The site presented a problem of mixed chemistry. Its largely helical surface placed leucines, methionines and aromatic rings beside acidic side chains and backbone carbonyls, so a binder had to cover nonpolar patches without stranding polar groups away from water. The target was a CheX-like chemotaxis phosphatase domain-containing protein from Nitrospinota, possibly represented here by a single domain.

Target sequence: MQFLESEIQKYNKLVWSTLLGFDIEPESGTYNFSSEDTVTGSVQVTGKWNGVISLYLPSALVARITETMFSLNSGDSSPETKKDAIGELINMIGGNIKSMLPQPSSLSTPIFSMEGQSQQFPYTKRVTECKFVCNGNPFMLSLYEQTKDPNEK

The starting design was a 66-residue minibinder that approached the site with two helices.

Starting sequence: MRRRRRYARRFRRHLRRRLPKLQRLLERLERSGSSSDDEAEEEADEERQFVASQIDHIQRRLRELQ

Backbone model:
């Protein structure tokens, strides 16, 4: 069992339901995400626990989230508005996960990678990978734990 | 400037639509009553507490967006 896996599956379903009104289900398949179709939002955690919370969403789902959150017509979202929407989502997910971590811990502001970009998290190991599906769109939430203090020098 | 104010207005409207649905959900969870099974009651109480905390979070976010 992965670090916080059951808690994340339980409470992420509730966050998506509460914030968006979307139903999600855990998915254990081997689906791989293409960077060309994936938007990533991440927040850094610092304090008693150090690492990264990263959310990986396909473009179609990001569009739907953004349109729902901001009452936009289909096709009306910009990259900036999509970042706003994913930021609200990852802040709520991140706050929920932070409450499960050793305290005190703080969250950074979100960092985004749009389609065709990727993020790397040096000096971390992935301790959790939770996959979900929302209305036929697979997505993933990962936790990376810091393996070495980047401020050692 | 207009993008930031429009963002706040639209997101505030979204949260105001979500809040009553969560309040009704909490009312339903509180009406379910207790189970004699300690584990089932613990899980039900955790769900009630989580929904209540999300309502509090949304109310705080609504105040920030004014």
């Amino acid at each position: 069992m992965q670090f916080l896996e059951s808690e994340i599956q339980k409470y992420n379903k509730l966050v998506w339901s509460t914030l968006l009104g979307f139903d999600i289900e855990p998915e254990s398949g081997t689906y791989n995400f293409s960077s060309e179709d994936t938007v990533t939002g991440s927040v850094q955690v610092t304090g008693k626990w150090n690492g990264v919370i990263s959310l990986y969403l396909p473009s179609a789902l990001v569009a739907r989230i953004t349109e729902t959150m901001f009452s936009l017509n289909s096709g009306d979202s910009s990259p900036e508005t999509k970042k706003d929407a994913i930021g609200e989502l990852i802040n709520m997910i991140g706050g929920n996960i932070k409450s499960m971590l050793p305290q005190p811990s703080s969250l950074s502001t979100p960092i985004f990678s749009m389609e065709g970009q990727s993020q790397q998290f040096p000096y971390t190991k992935r301790v959790t990978e939770c996959k979900f599906v929302c209305n036929g769109n697979p997505f993933m939430l990962s936790l990376y734990e810091q393996t070495k203090d980047p401020n050692e020098k | 400037m207009r993008r930031r104010r429009r963002y706040a207005r639209r997101f505030r409207r979204h949260l105001r639509r979500r809040l009553p649905k969560l309040q009704r959900l909490l009312e339903r969870l509180e009406r379910s009553g207790s189970s004699s099974d300690d584990e089932a009651e613990e899980e039900a109480d955790e769900e009630r507490q989580f929904v209540a905390s999300q309502i509090d979070h949304i109310q705080r976010r609504l105040r920030e967006l004014q």

All structures and binding outcomes described here were predicted computationally, not measured. Each round tested one swap on the template, meaning the best design so far.

## Round 1: R61N

Against the template, R61N was predicted to give a poorer binder. Arg61, on the binder's second helix, had formed a salt bridge with the target's Glu88, whereas the shorter, neutral asparagine made no persistent contact. The binder's Arg3 also lost its bridge to target Asp84. Charge and reach at position 61 probably mattered, and arginine was kept.

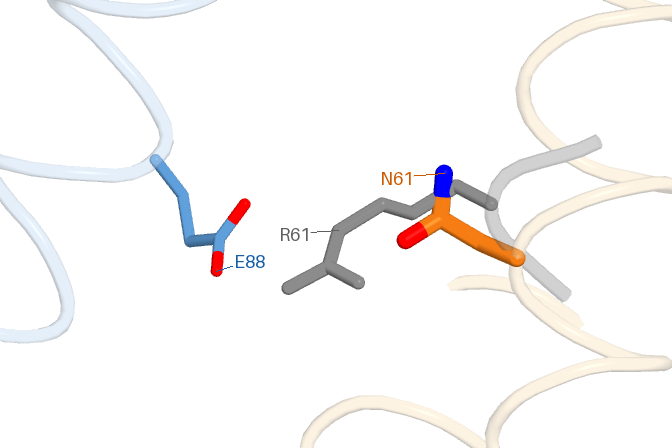
R61N near target Glu88, with the old side chain in gray, the new one in orange and target residues in blue. Each close-up shows one of several predicted models, with close polar atoms joined by dashes; some don't hold up in repeat predictions, and the text doesn't count them.

## Round 2: R3A

Predicted affinity was essentially retained with R3A. Alanine, near the start of the first helix, gave up the salt bridge to target Asp84 and put nothing in its place. That pairing thus appeared dispensable, as solvent-exposed ion pairs often are. The template was unchanged.

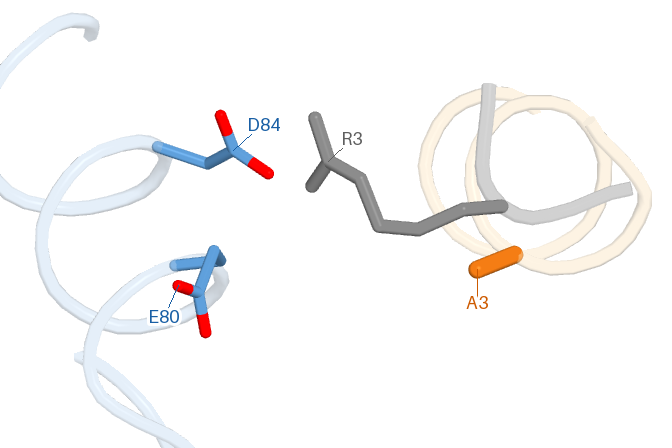
R3A beside target Glu80 and Asp84.

## Round 3: H14T

With H14T installed, the binder proved inferior in the model. His14, on the first helix, had hydrogen-bonded to the backbone of target Leu19 while resting against Thr68 and Met69. Threonine offered only a hydrogen bond to the Met69 backbone. The binder's Tyr7 also rearranged, losing its hydrogen bond to target Glu88. A small polar side chain apparently could not replace the ring, and histidine stayed.

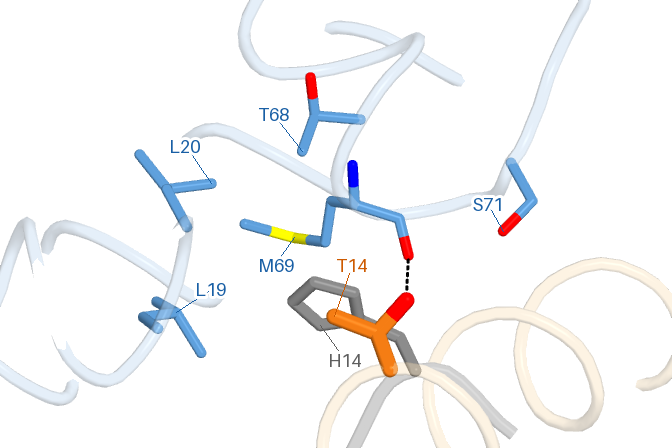
H14T among target Leu19, Leu20, Thr68, Met69 and Ser71.

## Round 4: R10P

The modelled grip of the R10P variant neither tightened nor loosened. Proline preserved the packing against target Phe70 but lost the arginine's hydrogen bonds to the backbone of Phe70 and Ser71. Those bonds seemed to add little, although the contacts did not explain why a helix-disrupting residue was tolerated in the first helix. The swap was not adopted.

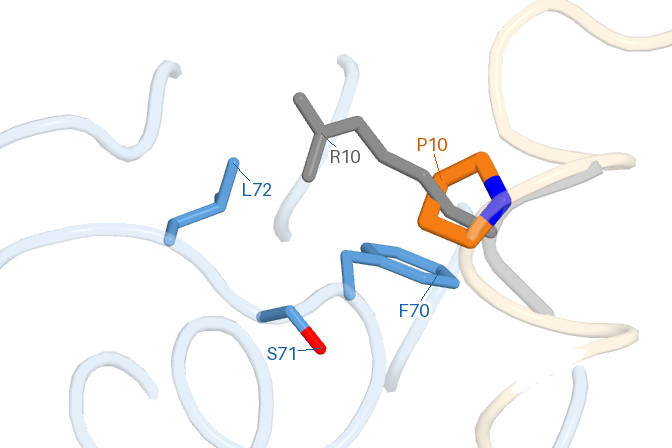
R10P next to target Phe70, Ser71 and Leu72.

## Round 5: R4K

R4K was predicted to leave binding about where it was. Arg4, on the first helix, had only grazed target Asp84, and lysine kept the charge without any lasting contact. Little was at stake, and the template stood.

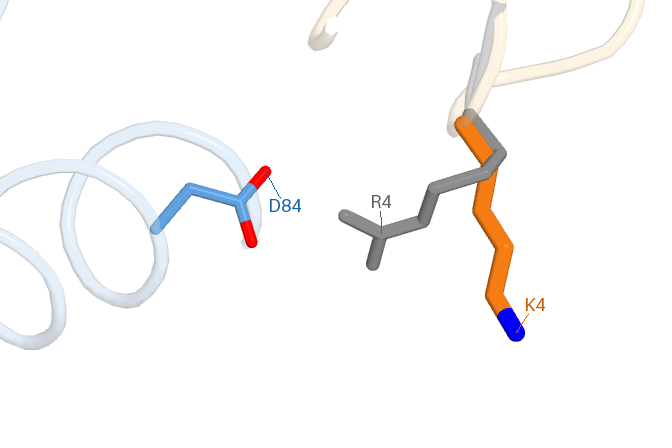
R4K near target Asp84.

## Round 6: F11N

Computed affinity fell sharply with F11N. Phe11, on the first helix, had lain against target Leu19, Met69 and Glu88. With asparagine there, the binder could not be placed reliably, so no new contacts could be read. A small amide was probably a poor cover for this largely nonpolar patch, and the swap was discarded.

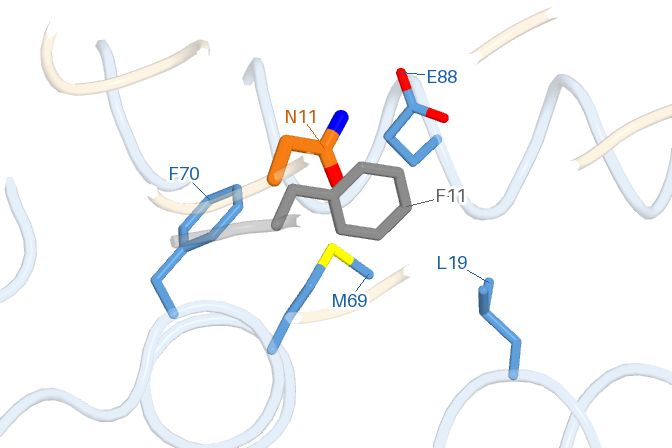
F11N with target Leu19, Met69, Phe70 and Glu88.

## Round 7: F50I

Carrying F50I, the binder was predicted to be equivalent to the template. Phe50, on the second helix, had packed against target Tyr11, Leu14 and Asn96, while isoleucine reached only Tyr11. The binder's Phe11 also slipped off target Leu19. A smaller hydrophobe seemed sufficient at position 50, but without a gain phenylalanine remained.

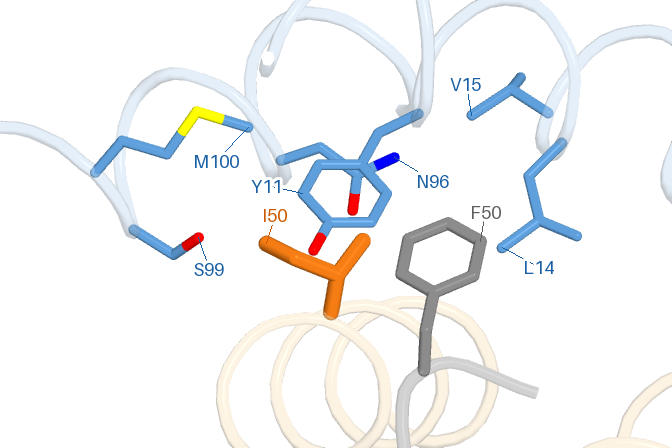
F50I facing target Tyr11, Leu14, Val15, Asn96, Ser99 and Met100.

## Round 8: H57V

H57V tightened the predicted grip. His57, on the second helix, had packed against target Met92, which valine only brushed, and the binder's Gln54 gained a hydrogen bond to target Asn96. Removing a polar ring from beside the methionine may have let the helix settle more comfortably. This variant became the template.

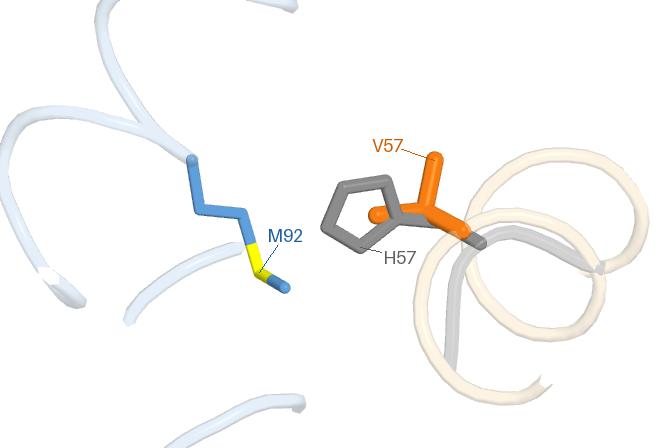
H57V beside target Met92.

## Round 9: F11L

Relative to the new template, F11L was predicted to bind more weakly. Leucine retained contact with target Met69, Phe70 and Glu88 but did not reach Leu19. Taken with the larger loss for asparagine, this suggested that nonpolar character preserved the pose and that the broad ring filled the site better. Phe11 was retained.

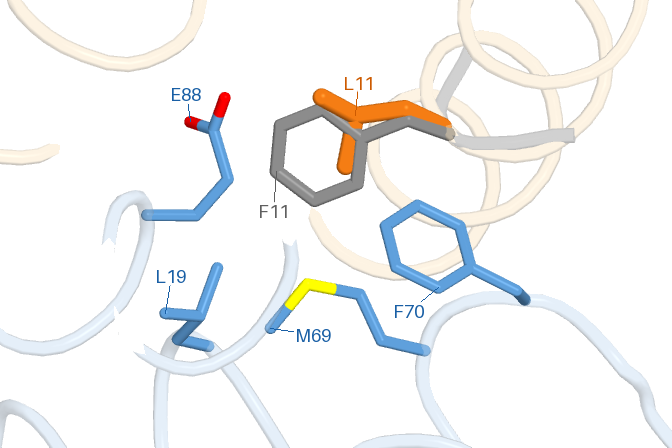
F11L among target Leu19, Met69, Phe70 and Glu88.

## Round 10: Y7R

Predicted affinity improved with Y7R. Tyr7, on the first helix, had packed against target Phe70 and Asp84 and hydrogen-bonded to Glu88. Arginine gave up that bond but kept the packing, extended it to Thr81, and formed salt bridges with Glu80 and Asp84. The binder's Arg10 also regained its backbone hydrogen bonds. A long aliphatic stem ending in a positive charge plausibly suited an aromatic ring flanked by acids. Y7R joined H57V in the template.

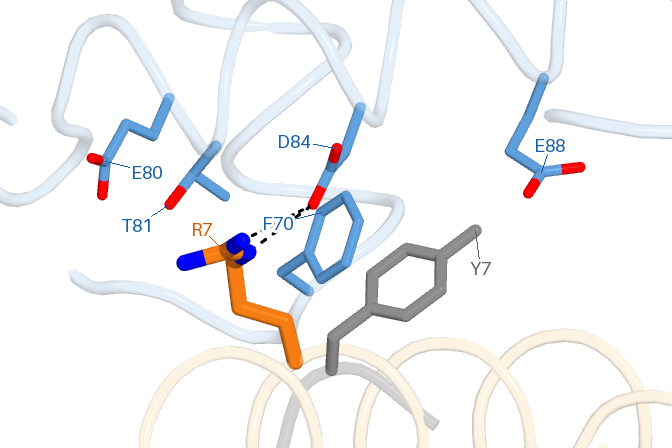
Y7R with target Phe70, Glu80, Thr81, Asp84 and Glu88.

## Round 11: E39R

The E39R variant emerged from the calculation as a comparable binder. Neither side chain at this second-helix position engaged the target consistently, which probably explained the indifference to charge reversal. A new hydrogen bond from the binder's His14 to the backbone of target Thr68 brought no evident benefit, and Glu39 was kept.

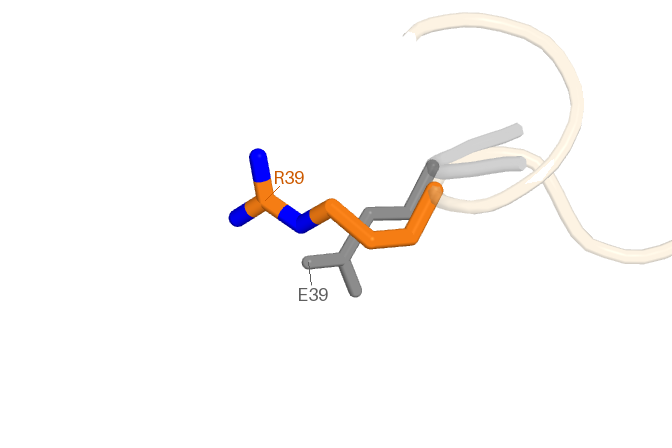
E39R, with no target residue close enough to be drawn.

## Round 12: R61V

R61V greatly loosened the modelled grip. Valine could not reproduce the salt bridge to target Glu88, and no trustworthy arrangement of the complex emerged. As with asparagine, the missing charge was the likely cause, perhaps compounded by valine's low helix propensity. Arg61 again stayed.

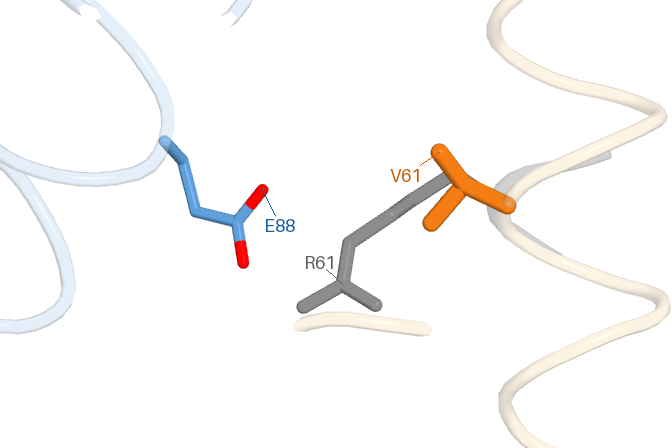
R61V near target Glu88, with the variant laid onto the template's pose.

## Round 13: Q54H

Q54H was predicted to make a poorer binder than the template. Gln54, on the second helix, had packed against target Thr18 and hydrogen-bonded to Asn96. Histidine hydrogen-bonded to both and packed against Val15, Met92 and Asn96. The interface looked richer, so the contacts did not account for the decline. Glutamine was retained.

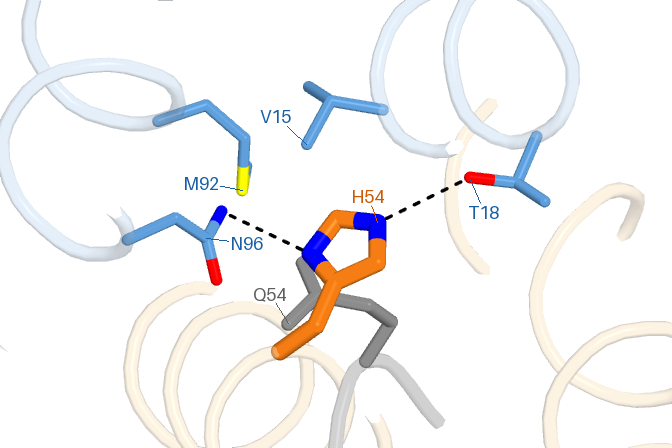
Q54H among target Val15, Thr18, Met92 and Asn96.

## Round 14: H14M

Computed affinity was much diminished by H14M. Methionine packed against target Leu19 and Met69 but lost the histidine's backbone hydrogen bond and its contact with Thr68. The binder shifted, making new hydrogen bonds through its Ser53 while its Phe11 left target Phe70. Together with the threonine result, this implied that position 14 needed both bulk and a well-placed hydrogen-bond donor. His14 remained.

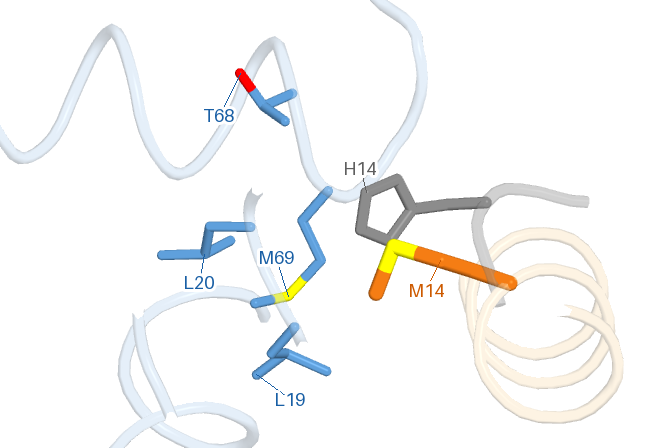
H14M with target Leu19, Leu20, Thr68 and Met69.

## Round 15: L22N

With L22N in place, the binder was predicted to be superior. Leu22, on the first helix, had simply rested on target Thr18, whereas asparagine kept that contact and added a hydrogen bond to its backbone. Elsewhere, binder Gln54 hydrogen-bonded to Thr18, His14 bonded to the target's Thr68 backbone, and Glu47 packed against target Leu14. The amide probably satisfied a carbonyl that leucine could not, and the swap entered the template.

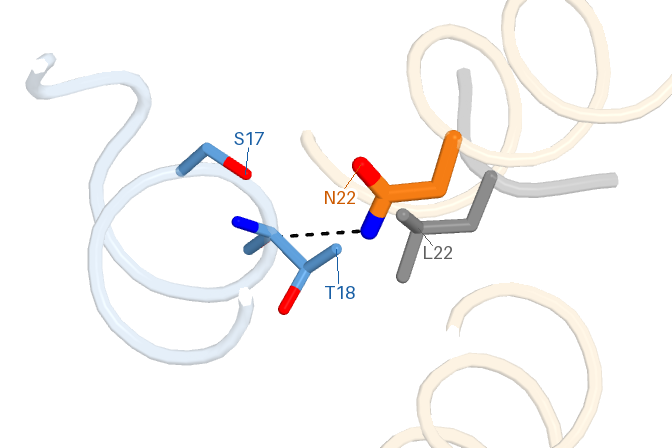
L22N beside target Ser17 and Thr18.

## Round 16: R10E

The predicted grip was little altered by R10E. Like proline, glutamate kept the packing on target Phe70 while losing the hydrogen bonds to the Phe70 and Ser71 backbone. Neither those bonds nor the charge appeared important, and the template was left as it was.

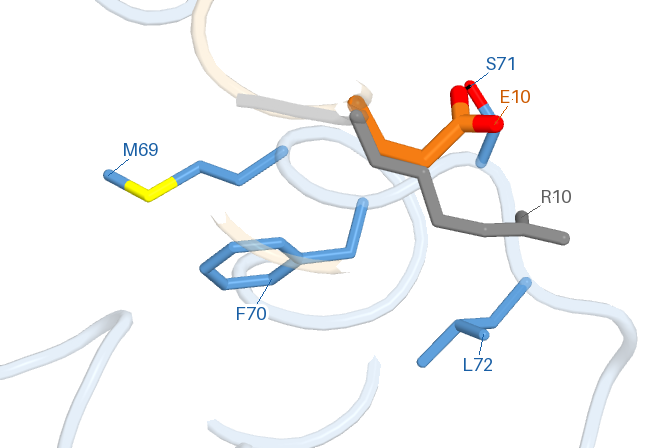
R10E near target Met69, Phe70, Ser71 and Leu72.

## The final design and the demands of the site

The best design combined Y7R, L22N and H57V. It was predicted to bind far better than the starting design, with a confidently modelled interface.

Final sequence: MRRRRRRARRFRRHLRRRLPKNQRLLERLERSGSSSDDEAEEEADEERQFVASQIDVIQRRLRELQ

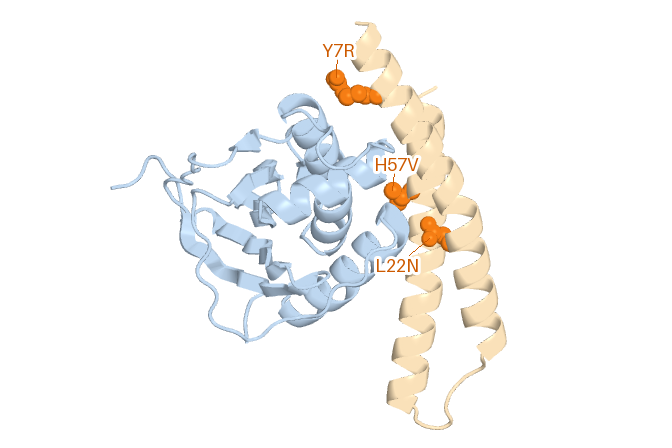
The final complex, with the target in pale blue, the binder in pale orange and side chains that differ from the start as orange spheres.

On the binder's first helix, the predictions favored a broad aromatic ring at position 11, over target Leu19, Met69 and Phe70, and histidine at 14, combining packing with backbone hydrogen bonds. They also favored arginine at 7, toward target Glu80 and Asp84, and a small amide at 22, against target Thr18. On the second helix, they favored arginine at 61 to pair with target Glu88, valine at 57 beside target Met92, and glutamine at 54.

Binder positions 3, 4, 10 and 39 tolerated the swaps tried, and position 50 accepted a smaller hydrophobe. The changes to avoid, by these predictions, were a smaller or polar residue at 11, threonine or methionine at 14, a short neutral side chain at 61, and histidine at 54 or 57.